Researcher: The target is a DUF2190 family protein from Planctomycetota.

Target sequence: MSNPIIAPIGATFVHEGVAIPIVTEAEIPAGNVVVLGKLVGVAKYGICPKSRGSITVAGVFNLVKDPTTNIPAGTILYWSKISHHVIKNAYEHSMIGIAVEDAPPSTLRVLVRLKQ

Starting binder sequence: SEADREFERRFDKAYKKLLKRFEKLFGKEMAEDIFAFLYSTLSKGLSEKEVIKLAKKFFPGLSKEQIELIKEFIREVQ

Predicted starting complex, target first:
């Protein structure tokens, strides 16, 4: 009888994790935010339906915010799947990252460094 | 809170119902801006009158048809 092959238990390196492969049922246009449970990323390139593509989970992105709020640099931000913009309220939303510059009232965008 | 969950549900329902009409009338980019604005103002409980006043301030040049569509959205959420 052969002995079982002993394999390492735990983690092995695969890649740096800047881009994560995904398979999607629907088209994902370039620039869209993608939420996979607690993981939030951006499709830098469009992904065709029923195809394998990737999302980036690192980098700084200019994302939609509501113009009525002030977002100081350093604010932890969340992504609303309902309204498709970044918000300050965690509620049940997924953390997307941190504001890297002030985004005062009347501005429509905020620069966010993606962080998980 | 239960109130926050109910708001999210009503907003999502209105969004799905009216999205294509918003995109047609505002274009995709401006529709995104309008939805973020509507989420913020309606989640704070502002009245339709208050929301429309703010909408005209933040988005100058809204047509009569654009304002009526925004009103329709507000009524779907409230």
């Amino acid at each position: 009888m052969s002995n079982p092959i002993i394999a390492p238990i735990g983690a092995t390196f695969v890649h740096e994790g800047v881009a994560i492969p995904i398979v999607t049922e629907a088209e994902i246009p370039a620039g869209n935010v993608v939420v996979l449970g607690k993981l939030v990323g951006v499709a830098k390139y469009g992904i065709c339906p029923k195809s394998r593509g990737s999302i980036t989970v690192a980098g700084v992105f200019n994302l939609v915010k509501d113009p009525t709020t002030n977002i100081p640099a350093g604010t932890i931000l969340y992504w609303s799947k309902i309204s498709h913009h970044v918000i300050k309220n965690a509620y049940e939303h997924s953390m997307i990252g941190i504001a890297v510059e002030d985004a005062p009232p009347s501005t429509l965008r905020v620069l966010v460094r993606l962080k998980q | 809170s239960e109130a926050d969950r109910e708001f999210e549900r009503r907003f999502d329902k209105a969004y799905k119902k009216l999205l294509k009409r918003f995109e047609k009338l505002f274009g995709k980019e401006m529709a995104e801006d309008i939805f973020a604005f509507l989420y913020s103002t309606l989640s704070k409980g502002l009245s339709e009158k208050e929301v429309i006043k703010l909408a005209k301030k933040f988005f100058p040049g809204l047509s009569k048809e654009q304002i009526e569509l925004i009103k329709e959205f507000i009524r779907e959420v409230q």

Modeller: Every structure and binding outcome here is predicted rather than measured.

Researcher: The binder's Asp33, on helix 2, touches target Leu108 and forms a salt bridge with Arg109. After D33W, does binding go down?

Modeller: Yes, predicted binding goes down. The variant cannot be placed reliably, so its contacts are unknown. Tryptophan may be too bulky here.

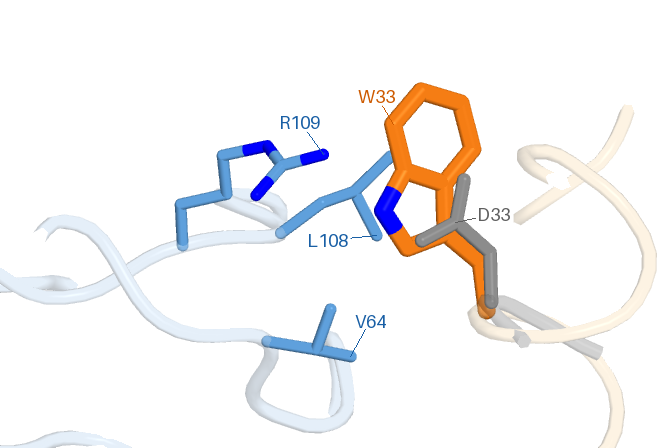
D33W beside target Val64, Leu108 and Arg109, with the old side chain gray, the new one orange and target residues blue. These views use one predicted model apiece and draw its polar contacts as dashes; the text counts only contacts that most of the models share.

Researcher: Phe58, on helix 3, rests against target Pro67, Thr68 and Ser106. Suppose F58N were present. Would the binder be poorer?

Modeller: Yes, far poorer in the prediction, with no dependable bound arrangement. Small, polar asparagine probably cannot cover those loops as a ring does.

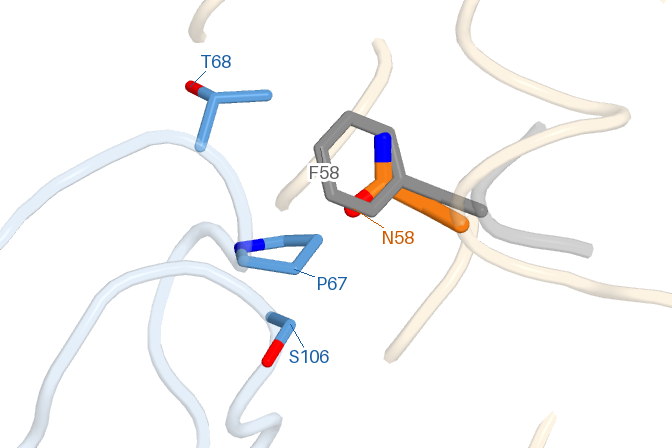
F58N beside target Pro67, Thr68 and Ser106.

Researcher: Asp12, on helix 1, touches target Ile82. How does D12Y affect the favourability of binding?

Modeller: Computed favourability drops sharply. The binder's placement becomes uncertain; perhaps a large ring lacks room beside Ile82.

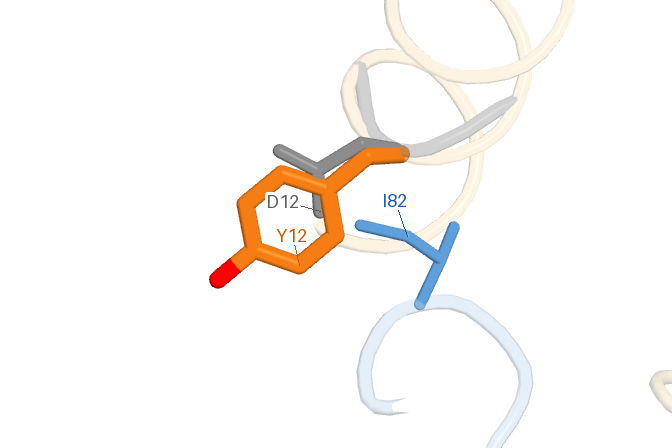
D12Y near target Ile82, overlaid on the earlier design's pose.

Researcher: Ala36, on helix 2, meets target Asp66 and His85, while the binder's Phe58 covers Pro67, Thr68 and Ser106. Does A36S with F58V improve recognition?

Modeller: No, predicted recognition worsens greatly, and no trustworthy complex emerges. Burying a hydroxyl or losing the ring could each hurt, but the pair doesn't separate them.

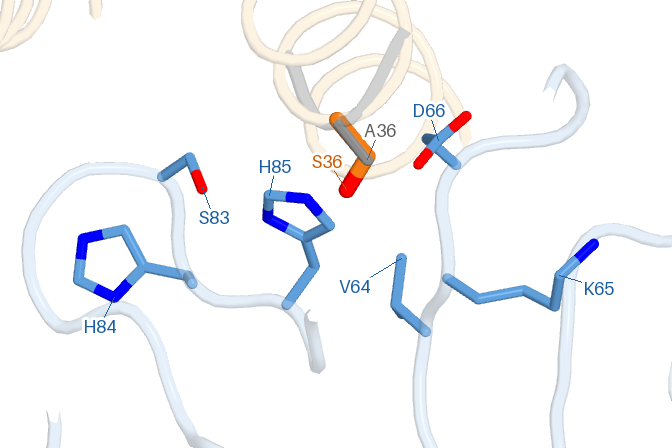
A36S near target Asp66 and His85, overlaid on the earlier design's pose.

Researcher: Tyr39, on helix 2, lies against target Ser83 and His85. Is Y39S worth it?

Modeller: Probably not; binding is predicted to fall steeply. The new contacts are unresolved, but serine likely leaves empty the space the ring fills.

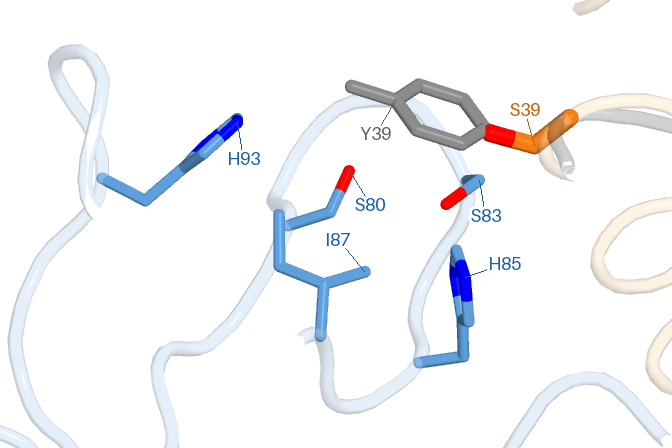
Y39S near target Ser83, His85 and Ile87, overlaid on the earlier design's pose.

Researcher: Glu8, on helix 1, only grazes target Ile82, Tyr91 and His93. Is E8F an upgrade or a downgrade?

Modeller: A large predicted downgrade, without a reliable placement. Such light contacts don't explain the loss, though a rigid ring may crowd a spot that accommodates flexible glutamate.

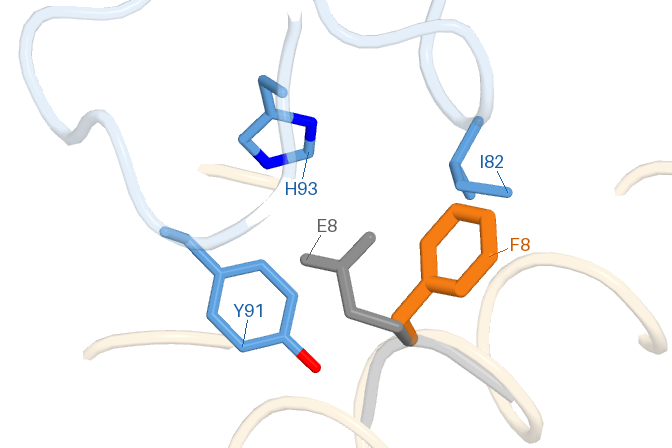
E8F near target Ile82, Tyr91 and His93, overlaid on the earlier design's pose.

Researcher: The current lead is still the starting binder, its Asp33 touching target Leu108 and pairing with Arg109. After D33Y, does binding go down?

Modeller: No, predicted binding rises greatly instead, making this the current lead. Tyr33 lies against target Val64, Leu108 and Arg109, and hydrogen-bonds to that arginine. Broader packing with a polar tip apparently outweighs the salt bridge. Tryptophan is larger and lacks that hydroxyl, which may explain the difference.

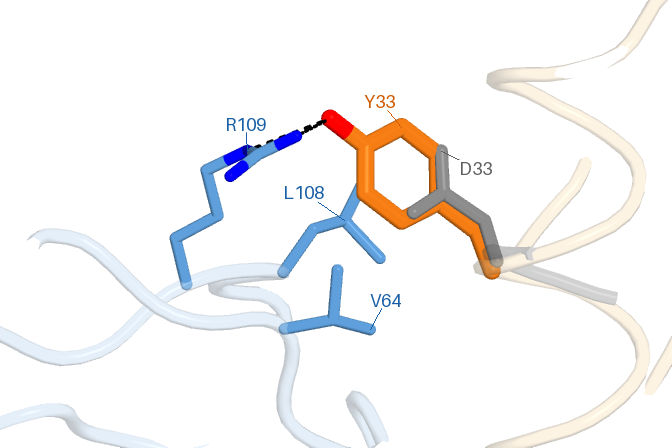
D33Y beside target Val64, Leu108 and Arg109.

Researcher: Ser40, on helix 2, touches and hydrogen-bonds to target Asp66. Suppose S40G were present. Would the binder be poorer?

Modeller: No, it is predicted to be better, and the change is kept. Gly40 hardly reaches Asp66, and the binder's Ala36 also stops packing against it. Lost contacts don't explain a gain; possibly removing the side chain lets the helix settle more comfortably.

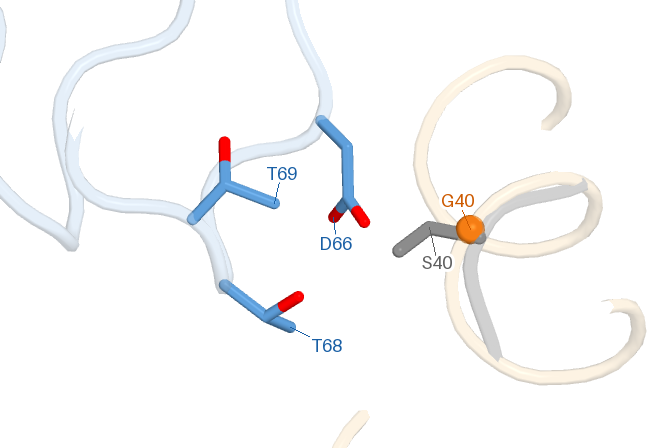
S40G beside target Asp66, Thr68 and Thr69.

Researcher: Tyr15, on helix 1, leans on target His84 and hydrogen-bonds to it. How does Y15D affect the favourability of binding?

Modeller: It is about unchanged in the prediction, so the current lead keeps tyrosine. Asp15 loses His84 and merely brushes target Ile82, suggesting that the histidine contact contributes little.

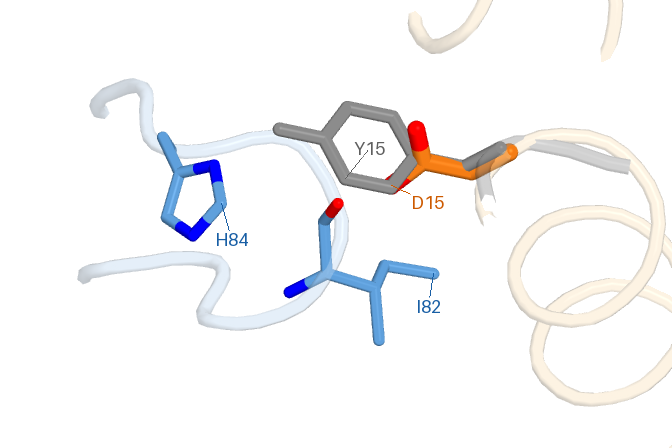
Y15D beside target Ile82 and His84.

Researcher: Arg5, on helix 1, makes a backbone hydrogen bond to target Tyr91 and a salt bridge with Glu92. Does R5P improve recognition?

Modeller: No, modelled recognition worsens. Pro5 touches Tyr91, but both polar links disappear, as does binder Asp4's contact with Tyr91. A new backbone hydrogen bond between binder Ser1 and target Asn89 apparently cannot compensate. Proline may also disturb the helix.

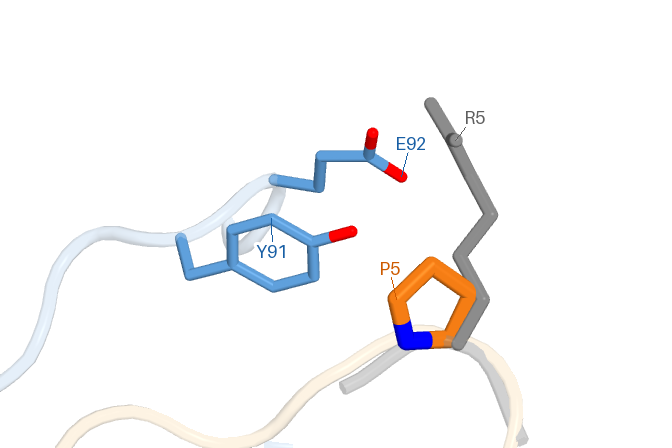
R5P beside target Tyr91 and Glu92.

Researcher: Phe37, on helix 2, covers target Pro67 and Thr68. Is F37N worth it?

Modeller: Probably not; binding is predicted to fall. Asn37 retains Pro67 and hydrogen-bonds to target Asp66, but loses Thr68. Binder Tyr39 also loses the contacts with target Ile82 and Ile87 that it has in the current lead. The phenyl ring probably helps seat this stretch of helix.

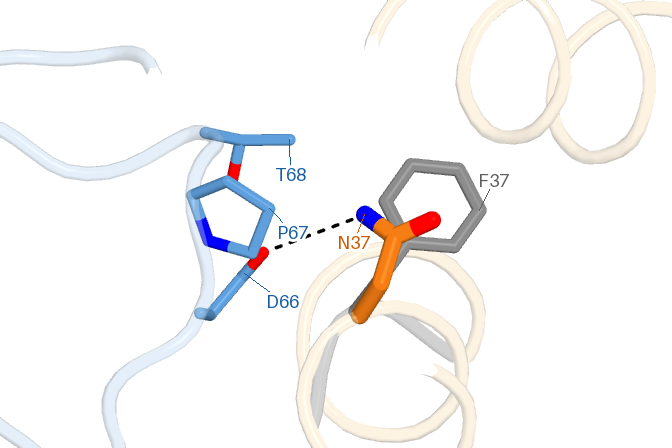
F37N beside target Asp66, Pro67 and Thr68.

Researcher: Thr41, on helix 2, scarcely reaches target Asp66 and Thr68. Is T41K an upgrade or a downgrade?

Modeller: A large predicted downgrade. Lys41 gains a salt bridge with Asp66, plus packing and a hydrogen bond with Thr68. However, binder Tyr39 loses target Ile82, and binder Phe59 loses target Leu108. Accommodating lysine may shift the binder away from more valuable hydrophobic contacts.

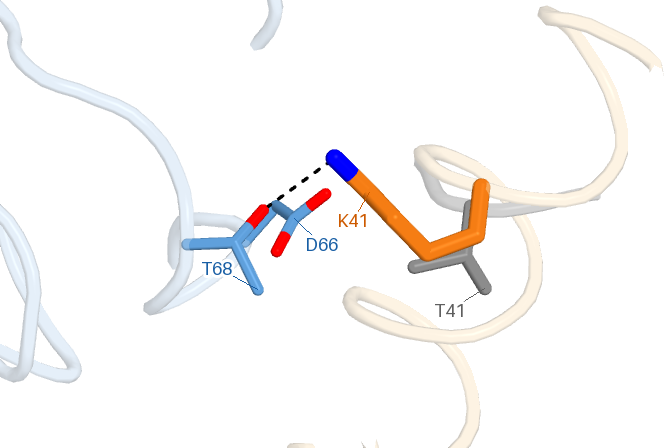
T41K beside target Asp66 and Thr68.

Researcher: Lys44, further along helix 2, skims target Thr68 and Thr69. After K44Y, does binding go down?

Modeller: Yes, predicted binding goes down. Tyr44 finds no consistent partner on the target, and the contacts offer no clear reason for the decline.

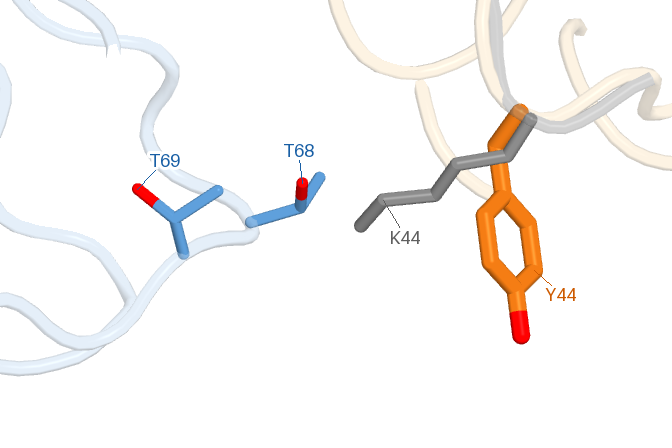
K44Y beside target Thr68 and Thr69.

Researcher: The current lead's Tyr39 contacts target Ile82, Ser83, His85 and Ile87 and hydrogen-bonds to His93. Its loop residue Phe59 touches target Pro67 and Leu108. Suppose Y39S and F59I were both present. Would the binder be poorer?

Modeller: Yes, it is expected to be far poorer. Ser39 makes only a hydrogen bond to Ser83, and Ile59 has no lasting target contact. Lost aromatic packing is the likely cause. Y39S alone hurts the starting binder, but the share due to F59I is unknown.

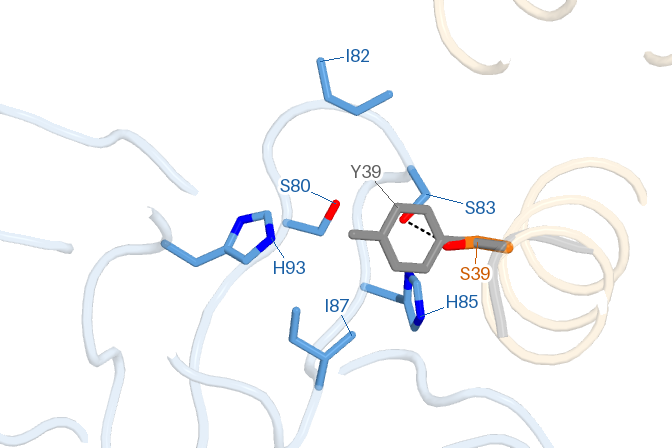
Y39S beside target Ile82, Ser83, His85, Ile87 and His93.

Researcher: Asp4, on helix 1, touches target Tyr91, and binder Phe58 still covers target Pro67, Thr68 and Ser106. Is D4M with F58Y an upgrade or a downgrade?

Modeller: A predicted upgrade, and both changes join the current lead. Met4 and Tyr58 keep the same partners. Methionine may suit the ring of Tyr91 better than a charged side chain, while tyrosine preserves the aromatic cover at 58. Neither change can be credited alone.

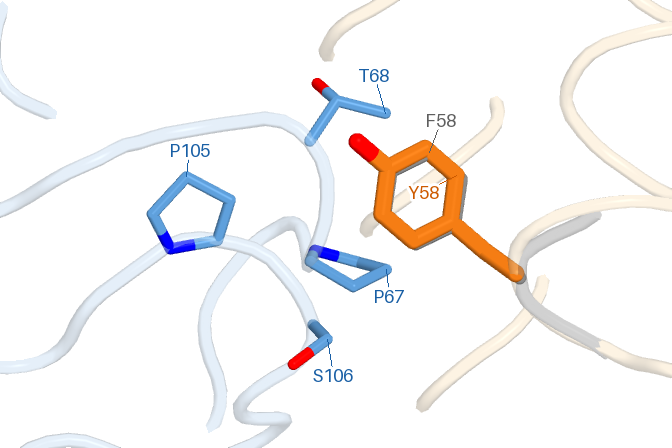
F58Y beside target Pro67, Thr68, Pro105 and Ser106.

Researcher: The binder's Ala36 now sits against target His85. How does A36I affect the favourability of binding?

Modeller: Computed favourability falls sharply, and the bound arrangement becomes uncertain. Branched isoleucine probably cannot fit where helix 2 approaches the target so closely.

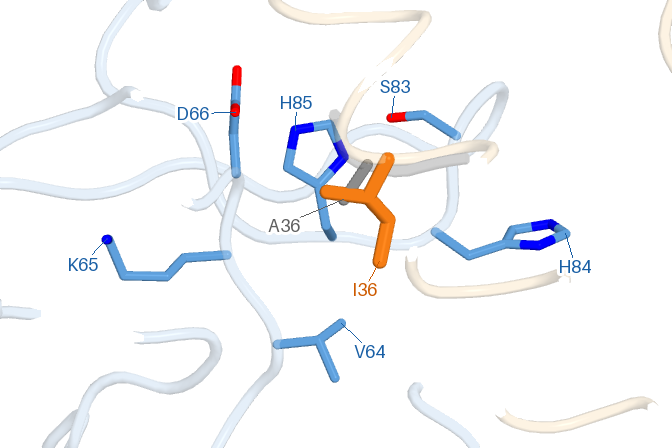
A36I near target Val64, Asp66 and His85.

Researcher: Which design ranks best overall?

Modeller: The one carrying D4M, D33Y, S40G and F58Y. It is predicted to bind far better than the start, with a confidently modelled interface.

Its sequence: SEAMREFERRFDKAYKKLLKRFEKLFGKEMAEYIFAFLYGTLSKGLSEKEVIKLAKKYFPGLSKEQIELIKEFIREVQ

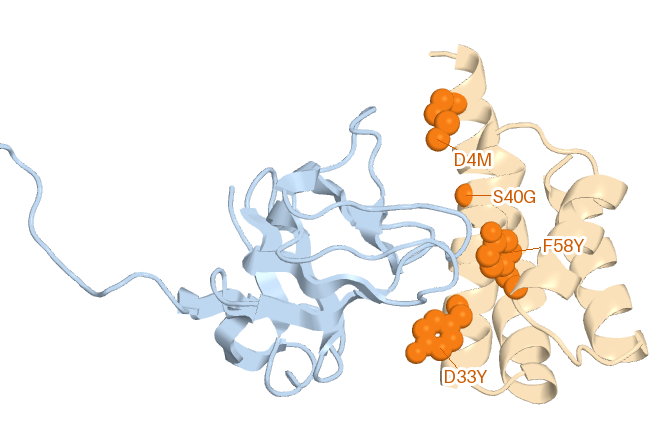
The whole final complex, with the target pale blue, the binder pale orange and side chains that differ from the start as orange spheres.

Researcher: What does this target want from a binder?

Modeller: The predictions favour aromatic packing, much of it from helix 2. Binder Tyr33 covers target Val64, Leu108 and Arg109, while binder Tyr39 fits against Ile82, Ser83, His85 and Ile87; each also makes a hydrogen bond. Rings at binder positions 37 and 58 cover target Pro67 and Thr68, with Phe59 alongside. Between the rings, small residues are favoured: alanine at 36 and glycine at 40.

On helix 1, the predictions favour keeping Arg5 for target Tyr91 and Glu92, and Glu8 and Asp12 beside target Ile82. Met4 is supported only together with Tyr58, and position 15 tolerates aspartate.

They disfavour removing the rings at 37, 39 or 58, adding rings at 8, 12 or 44, and placing proline at 5, tryptophan at 33, isoleucine at 36 or lysine at 41. Here, a new polar contact appears to be a poor trade for established hydrophobic packing.